# Designing a minibinder against a WXG100 family protein

The target is a WXG100 family type VII secretion target from Planctomycetota.

Target sequence: MAFNLGRVTDCENRLQRDFVEFARLWSDVRETWQDERRAKFEQENLTSLGPSLNRFSAALRDFSDAVRKAERALDDEMTGNKSD

Starting binder: ESDEISNEDEEALERFLDKFEERSEAARKFLRRLPPVAYVKKENSDDFADDFFKNVIDPLKDILDEHLKEMEKLKEALEDELRKRRKKEEEED

Predicted starting complex, target first:
């Protein structure tokens, strides 16, 4: 009956792996592309990615907490224990 | 010093970009498969199911969608940059 949090964390894990893979590739790119165009490209397209992924990770923690609270409330209701 | 993406890095970026849409689609499909509200309602009161959907699932989906849009912006910017480099190479031949 419990919701399977593993499916949602799989989504986050894939996004984290993609971010790490891109970061490694970009490190190589920065070795041969070192001008103002590279810096502008980074500012326009890359600086928001880490914070955006962090927002998703934080939202997933909130989701996980909510699911655990829901599961605890269901267990209390089934056993007759109520926490108010 | 250097002012160009190398040929090896261009190829690596193209391989990453080829996988990008597959991984983005997998993320969207996975979130669409979250349990329906009816399943949660069957286990709880209607008020709990409404709160859970509005306050937990909808924001999670919205935040993921925002991140995937930023990834799409990056993909388009990279594709544009690689096309500019290929065009420059053709003009030099």
């Amino acid at each position: 009956m419990a919701f399977n949090l593993g499916r949602v964390t799989d989504c986050e894990n894939r996004l984290q792996r993609d971010f790490v893979e891109f970061a490694r590739l970009w490190s190589d790119v920065r070795e041969t592309w070192q001008d103002e165009r590279r810096a502008k490209f980074e500012q326009e397209n890359l600086t928001s990615l880490g914070p955006s992924l962090n927002r998703f990770s934080a939202a997933l923690r909130d989701f996980s907490d909510a699911v655990r609270k829901a599961e605890r409330a269901l267990d209390d209701e089934m056993t007759g224990n109520k926490s108010d | 010093e250097s002012d160009e993406i190398s040929n090896e890095d261009e190829e690596a970026l193209e391989r990453f970009l080829d996988k990008f849409e597959e991984r983005s689609e997998a993320a969207r499909k996975f979130l669409r498969r979250l349990p329906p509200v009816a399943y949660v309602k069957k286990e709880n009161s209607d008020d709990f199911a409404d709160d859970f959907f509005k306050n937990v699932i909808d924001p999670l989906k919205d935040i993921l969608d925002e991140h995937l849009k930023e990834m799409e912006k990056l993909k388009e910017a990279l594709e544009d940059e690689l096309r500019k480099r290929r065009k420059k190479e053709e003009e030099e031949d």

All structures and binding effects here are computed predictions, not laboratory observations.

## 1. Mutant D9I

Binder D9 rests against target D28 and V29, despite sharing D28's charge. Does D9I make the binder stickier?

Prediction: No, far less sticky. The binder adopts a different pose in which I9 has no stable partner. Removing a like charge looks helpful, and the contacts do not explain the loss.

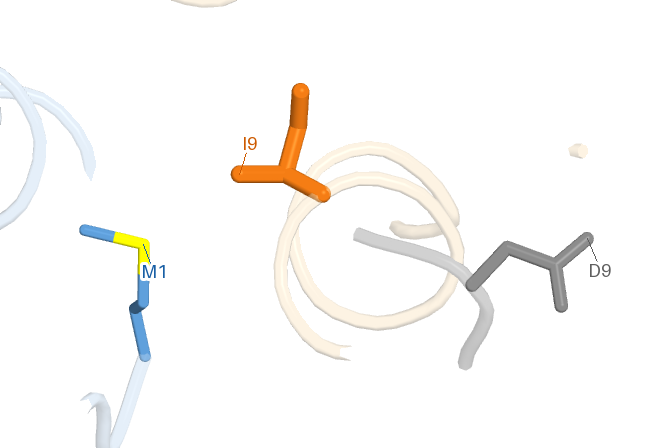
D9I near target M1, with the old binder overlaid on the new pose; close-ups show old side chains gray, new ones orange and target residues blue. Each close-up shows one of several predicted models, with close polar atoms joined by dashes; the discussion ignores those that don't recur across predictions.

## 2. Mutant F16P+R23W+E66I

Binder F16 lies against target D18, E21, F22 and L25, R23 forms a salt bridge with target D18, and E66 grazes target S52. How does F16P+R23W+E66I compare with the current lead, still the starting binder?

Prediction: It probably underperforms by a wide margin. No reliable pose emerges. Proline may disrupt the first helix, though the substitutions cannot be judged separately.

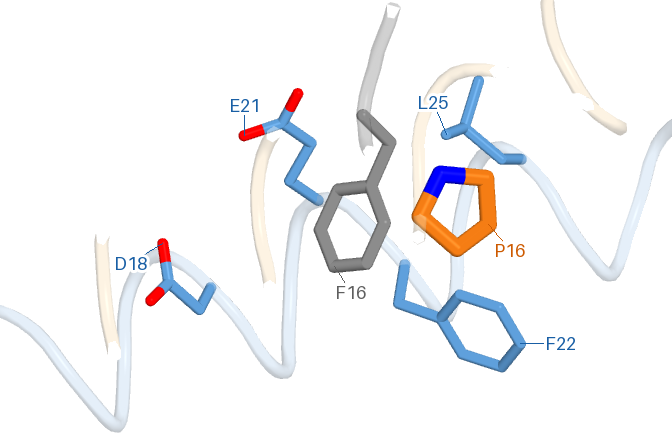
F16P overlaid on the earlier pose, with target D18, E21, F22 and L25.

## 3. Mutant D3V+V56A+R85K

Binder D3 sits by target D35 and hydrogen-bonds to T32 through its backbone. Binder V56 contacts target F63 and A66, and R85 lies near target R37. What does D3V+V56A+R85K do to binding?

Prediction: It greatly weakens binding. The pose shifts, V3 and A56 lack lasting contacts, and K85 meets target E77. Binder E4 also loses its hydrogen bonds to target T32, suggesting that the N-terminal loop comes loose.

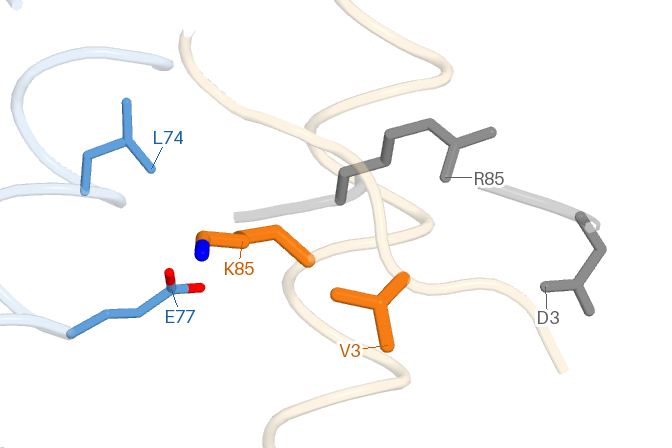
D3V and R85K with target L74 and E77, the old binder overlaid on the new pose.

## 4. Mutant R23Y

Binder R23 pairs with the negative charge of target D18. Is R23Y beneficial, detrimental or neutral?

Prediction: Strongly detrimental. The binder finds no dependable placement. Tyrosine cannot form the salt bridge, and its large ring may fit poorly here.

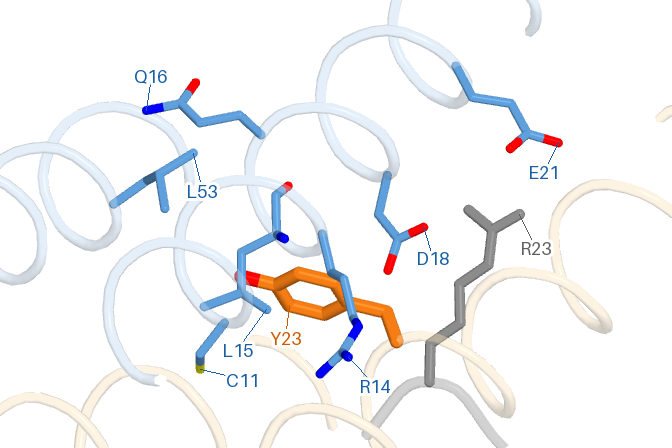
R23Y overlaid on the earlier pose, with target C11, R14, L15 and D18 among its neighbors.

## 5. Mutant P35G

Binder P35, in the loop after the first helix, leans on target F3. Does P35G make the binder stickier?

Prediction: No, much less sticky. The pose becomes uncertain. Glycine probably loosens the loop while removing the ring that met F3.

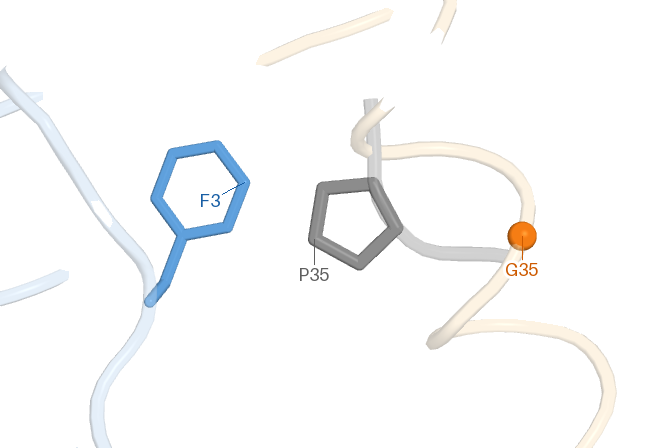
P35G overlaid on the earlier pose, with target F3.

## 6. Mutant F16R

Binder F16 covers target F22 and L25, beside acidic D18 and E21. How does F16R compare with the current lead?

Prediction: It probably underperforms. The binder docks differently, and R16 holds no consistent contact. Despite the nearby acids, this site seems to need nonpolar packing.

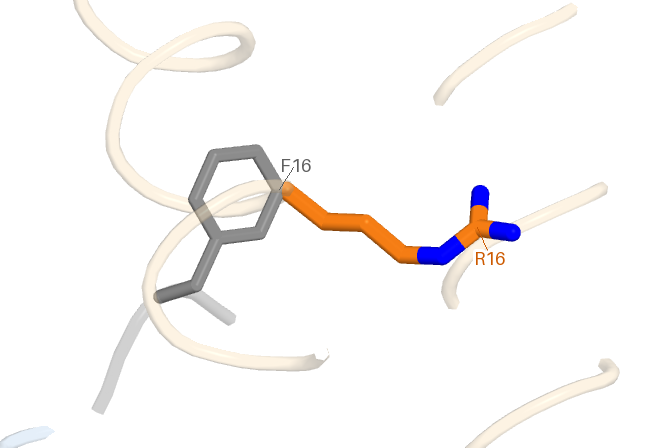
F16R with the old binder overlaid on the new pose and no target residue close enough to draw.

## 7. Mutant E81N

Binder E81 lies against target W33 and forms a salt bridge with target R37. What does E81N do to binding?

Prediction: It sharply weakens binding. The pose changes, leaving N81 without a regular partner. Shorter and uncharged, asparagine probably cannot replace either interaction.

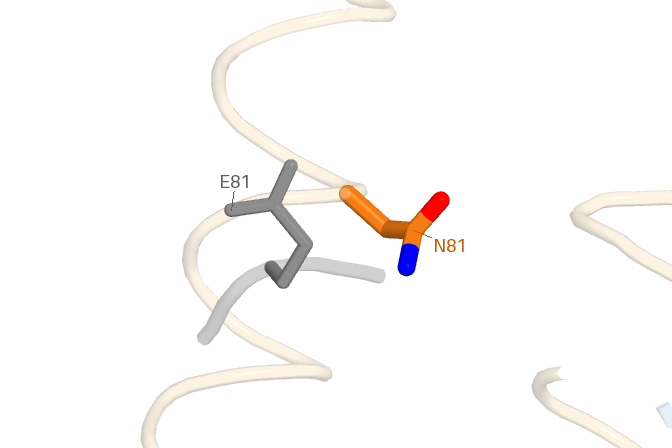
E81N with the old binder overlaid on the new pose and no target residue within drawing range.

## 8. Mutant D9V

Binder D9 touches target D28 and V29 from the beginning of the first helix. Is D9V beneficial, detrimental or neutral?

Prediction: Highly detrimental. No convincing pose forms. Aspartate often stabilizes the start of a helix, a role that both valine and isoleucine may fill poorly.

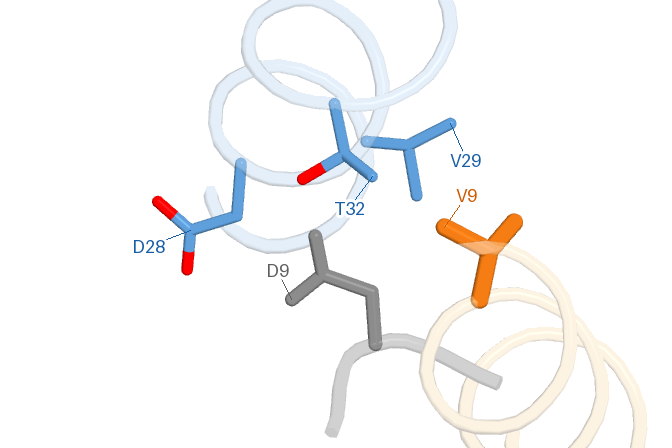
D9V with target D28, V29 and T32.

## 9. Mutant F30Y

Binder F30 sits against target R7, V8 and C11. Does F30Y make the binder stickier?

Prediction: No, far less sticky. The binder settles into another pose, where Y30 makes no persistent contact. The hydroxyl may make the ring too long for this site.

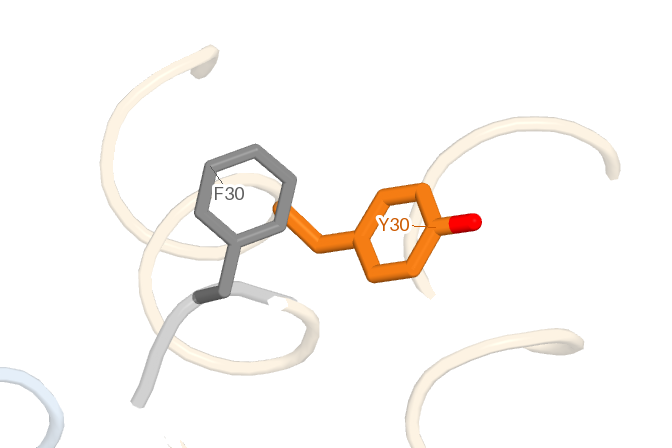
F30Y with the old binder overlaid on the new pose and no target residue near enough to show.

## 10. Mutant S6T+R23H+F30E

Binder S6 brushes target T32, R23 pairs with target D18, and F30 contacts target R7, V8 and C11. How does S6T+R23H+F30E compare with the current lead?

Prediction: It probably outperforms it, and becomes the current lead. T6 settles against target T32. H23 touches target R14 and hydrogen-bonds to D18, so a salt bridge there appears dispensable. E30 stays against target R7 and C11 and forms a salt bridge with R7. Better polar matching may explain the gain, but no single substitution can be credited.

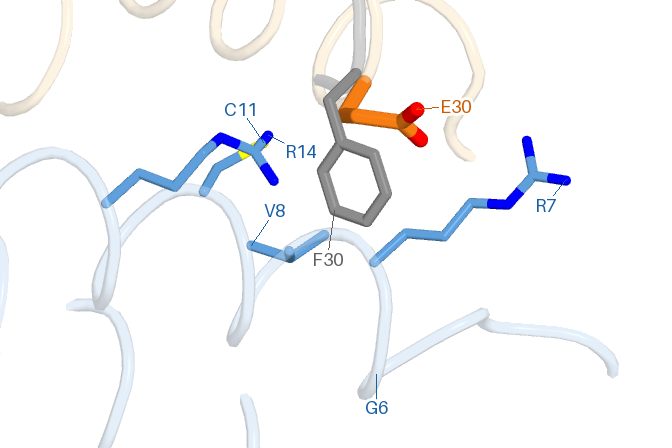
F30E with target G6, R7, V8, C11 and R14.

## 11. Mutant D3R+D9F+F52K

Binder D3 is near target D35, D9 touches target D28 and V29, and F52 contacts target F3, F63, A66 and V67. What does D3R+D9F+F52K do to binding?

Prediction: It severely weakens binding. The model yields no trustworthy pose. Lysine in a nonpolar patch is a plausible cause, as is losing D9 again.

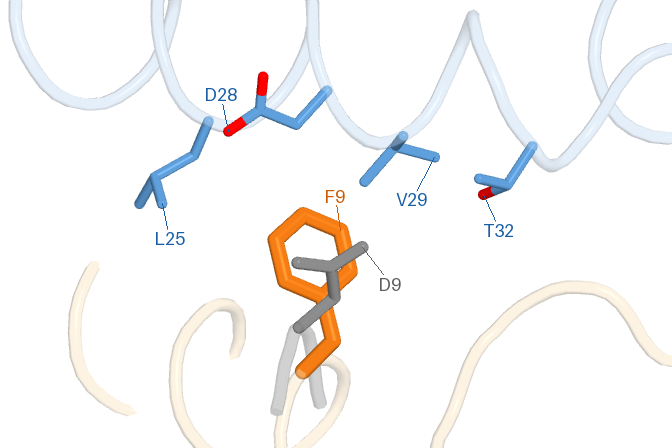
D9F with target L25, D28, V29 and T32.

## 12. Mutant D3L+V40W+K73Q

Binder D3 neighbors target D35, V40 touches target F3, and K73 hydrogen-bonds to the backbone of target E44. Is D3L+V40W+K73Q beneficial, detrimental or neutral?

Prediction: Strongly detrimental. L3 only skims target T32, W33 and D35, W40 meets target A70, and Q73 just reaches target N45. Binder S2 and E4 lose backbone hydrogen bonds to target Q34 and W33, which may outweigh the contacts gained elsewhere.

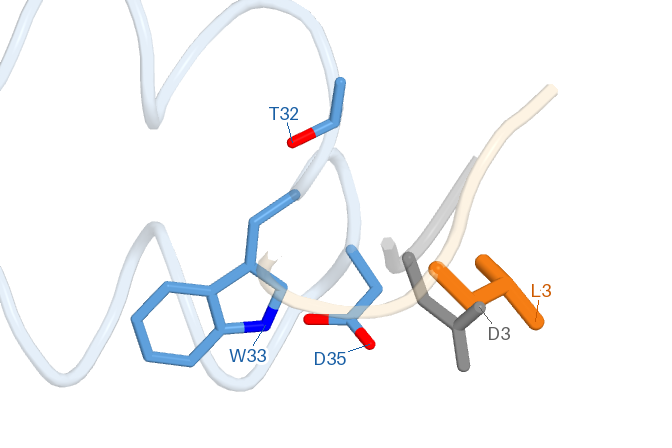
D3L with target T32, W33 and D35.

## 13. Mutant A26V+L34F+I63Q

Binder A26 grazes target C11 and R14, L34 touches target F3, and I63 lies on target R55 and F56. Does A26V+L34F+I63Q make the binder stickier?

Prediction: No, about equally sticky, so the current lead stays. V26 brushes target C11, and F34 contacts target V8 and F63. Q63 hydrogen-bonds to target R55 while touching F56 and A59. Each substitution may be tolerated, or their effects may cancel.

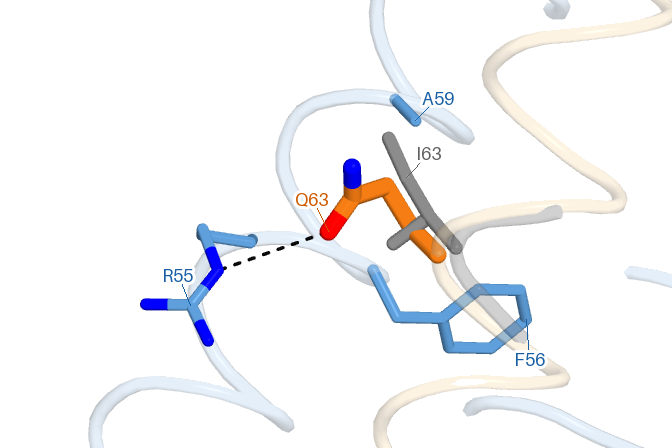
I63Q with target R55, F56 and A59.

## 14. Mutant E30Q+N44Y+E81D

Binder E30 and E81 form salt bridges with target R7 and R37 respectively, while N44 lightly touches target M1 and L74. How does E30Q+N44Y+E81D compare with the current lead?

Prediction: It probably falls far short. Q30 retains its packing, Y44 meets target F3 and L74, and D81 scarcely reaches target W33 and R37. Both salt bridges disappear, a likely reason for the drop.

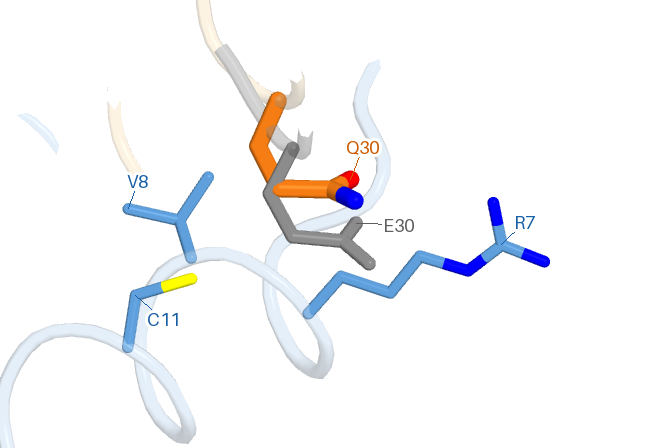
E30Q with target R7, V8 and C11.

## 15. Mutant A12V+L13V+H67R

Binder A12 skims target L25, L13 touches target F22, and H67 contacts and hydrogen-bonds to target S52 and the backbone of L53. What does A12V+L13V+H67R do to binding?

Prediction: It greatly weakens binding. No pose is well supported. Adjacent valines may destabilize the helix, and arginine may be too long to reproduce histidine's hydrogen bonds.

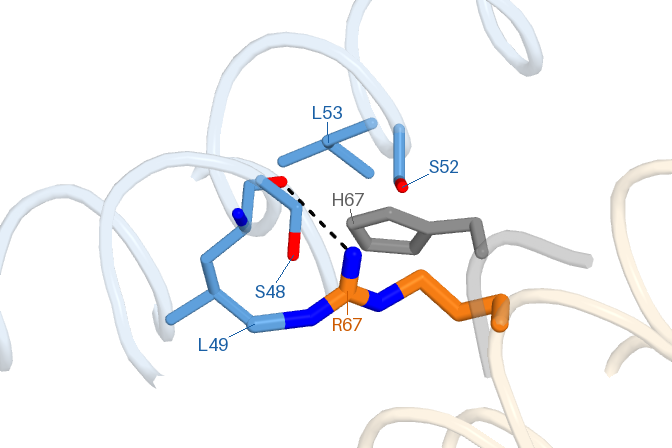
H67R with target S48, L49, S52 and L53.

## 16. Mutant L13A+L60V+E81K

Binder L13 touches target F22, binder L60 nestles among target F56, A59, L60 and F63, and binder E81 pairs with target R37. Is L13A+L60V+E81K beneficial, detrimental or neutral?

Prediction: Severely detrimental. The complex has no reliable arrangement. Smaller side chains probably leave gaps, and lysine would repel R37, though any of these could dominate.

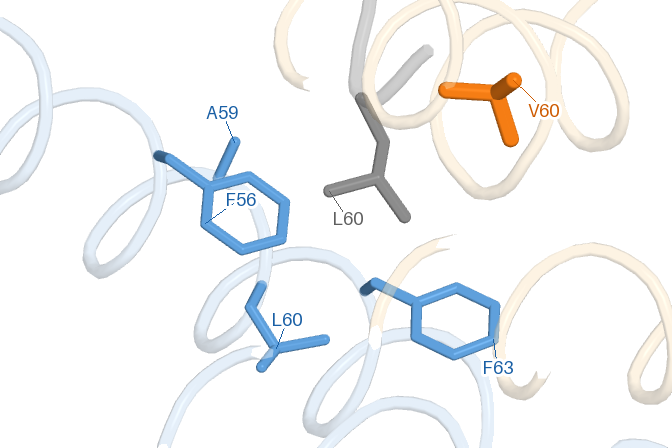
L60V overlaid on the earlier pose, with target F56, A59, L60 and F63.

## 17. Mutant I63S

Binder I63, in the third helix, rests on target R55 and F56. Does I63S make the binder stickier?

Prediction: Yes, stickier, and it becomes the current lead. S63 still touches target F56, while binder E66, L68 and E70 gain packing against target S52, L15 and S48 respectively. Binder F48 and F52 lose some contact, but the smaller side chain may let the helix seat better overall.

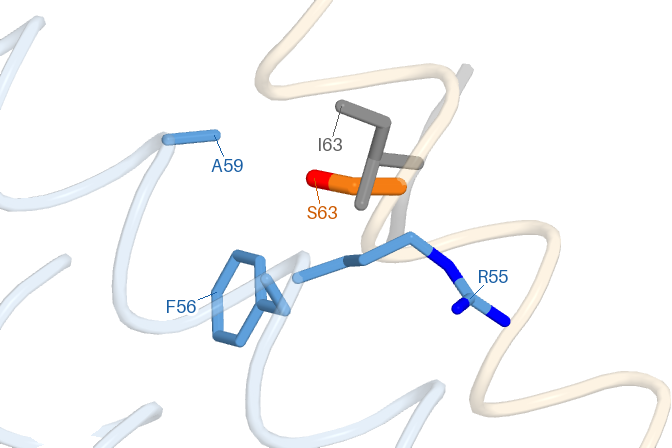
I63S with target R55, F56 and A59.

## What does this target want from a binder?

The best design carries S6T+R23H+F30E+I63S and is predicted to bind far better than the starting binder.

Final binder: ESDEITNEDEEALERFLDKFEEHSEAARKELRRLPPVAYVKKENSDDFADDFFKNVIDPLKDSLDEHLKEMEKLKEALEDELRKRRKKEEEED

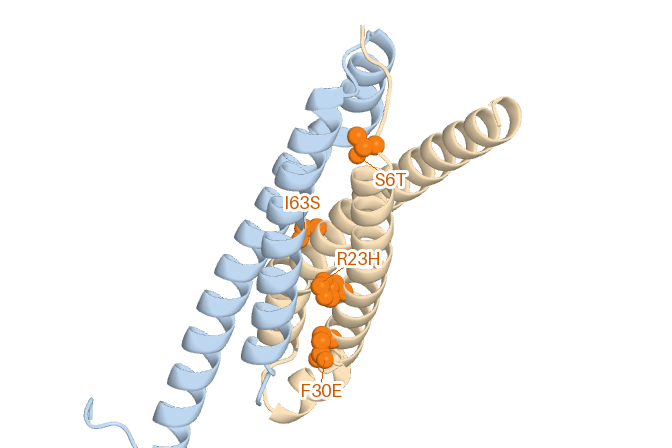
The final complex, with the target pale blue, the binder pale orange and side chains that differ from the start as orange spheres.

The predictions favor a nonpolar core. Binder L13, F16, L74 and L78 gather around target F22, while binder F52, V56, I57, L60 and L64 cover the stretch from target F56 to A66. Binder P35 holds target F3. At binder position 63, small, polar serine is preferred to isoleucine.

Around that core, they favor well-matched polar groups: binder E30 with target R7, H23 with D18, H67 with S52, and the full length and charge of E81 with R37. The binder's N-terminal loop appears to need its backbone hydrogen bonds to target T32, W33 and Q34.

The predictions argue against hydrophobic replacements for binder D9, despite its acidic neighbor, and against arginine at 16, tyrosine at 23 or 30, glycine at 35 and asparagine at 81. Replacing D3 or H67 and shrinking core residues also look risky, although that evidence comes only from combined substitutions.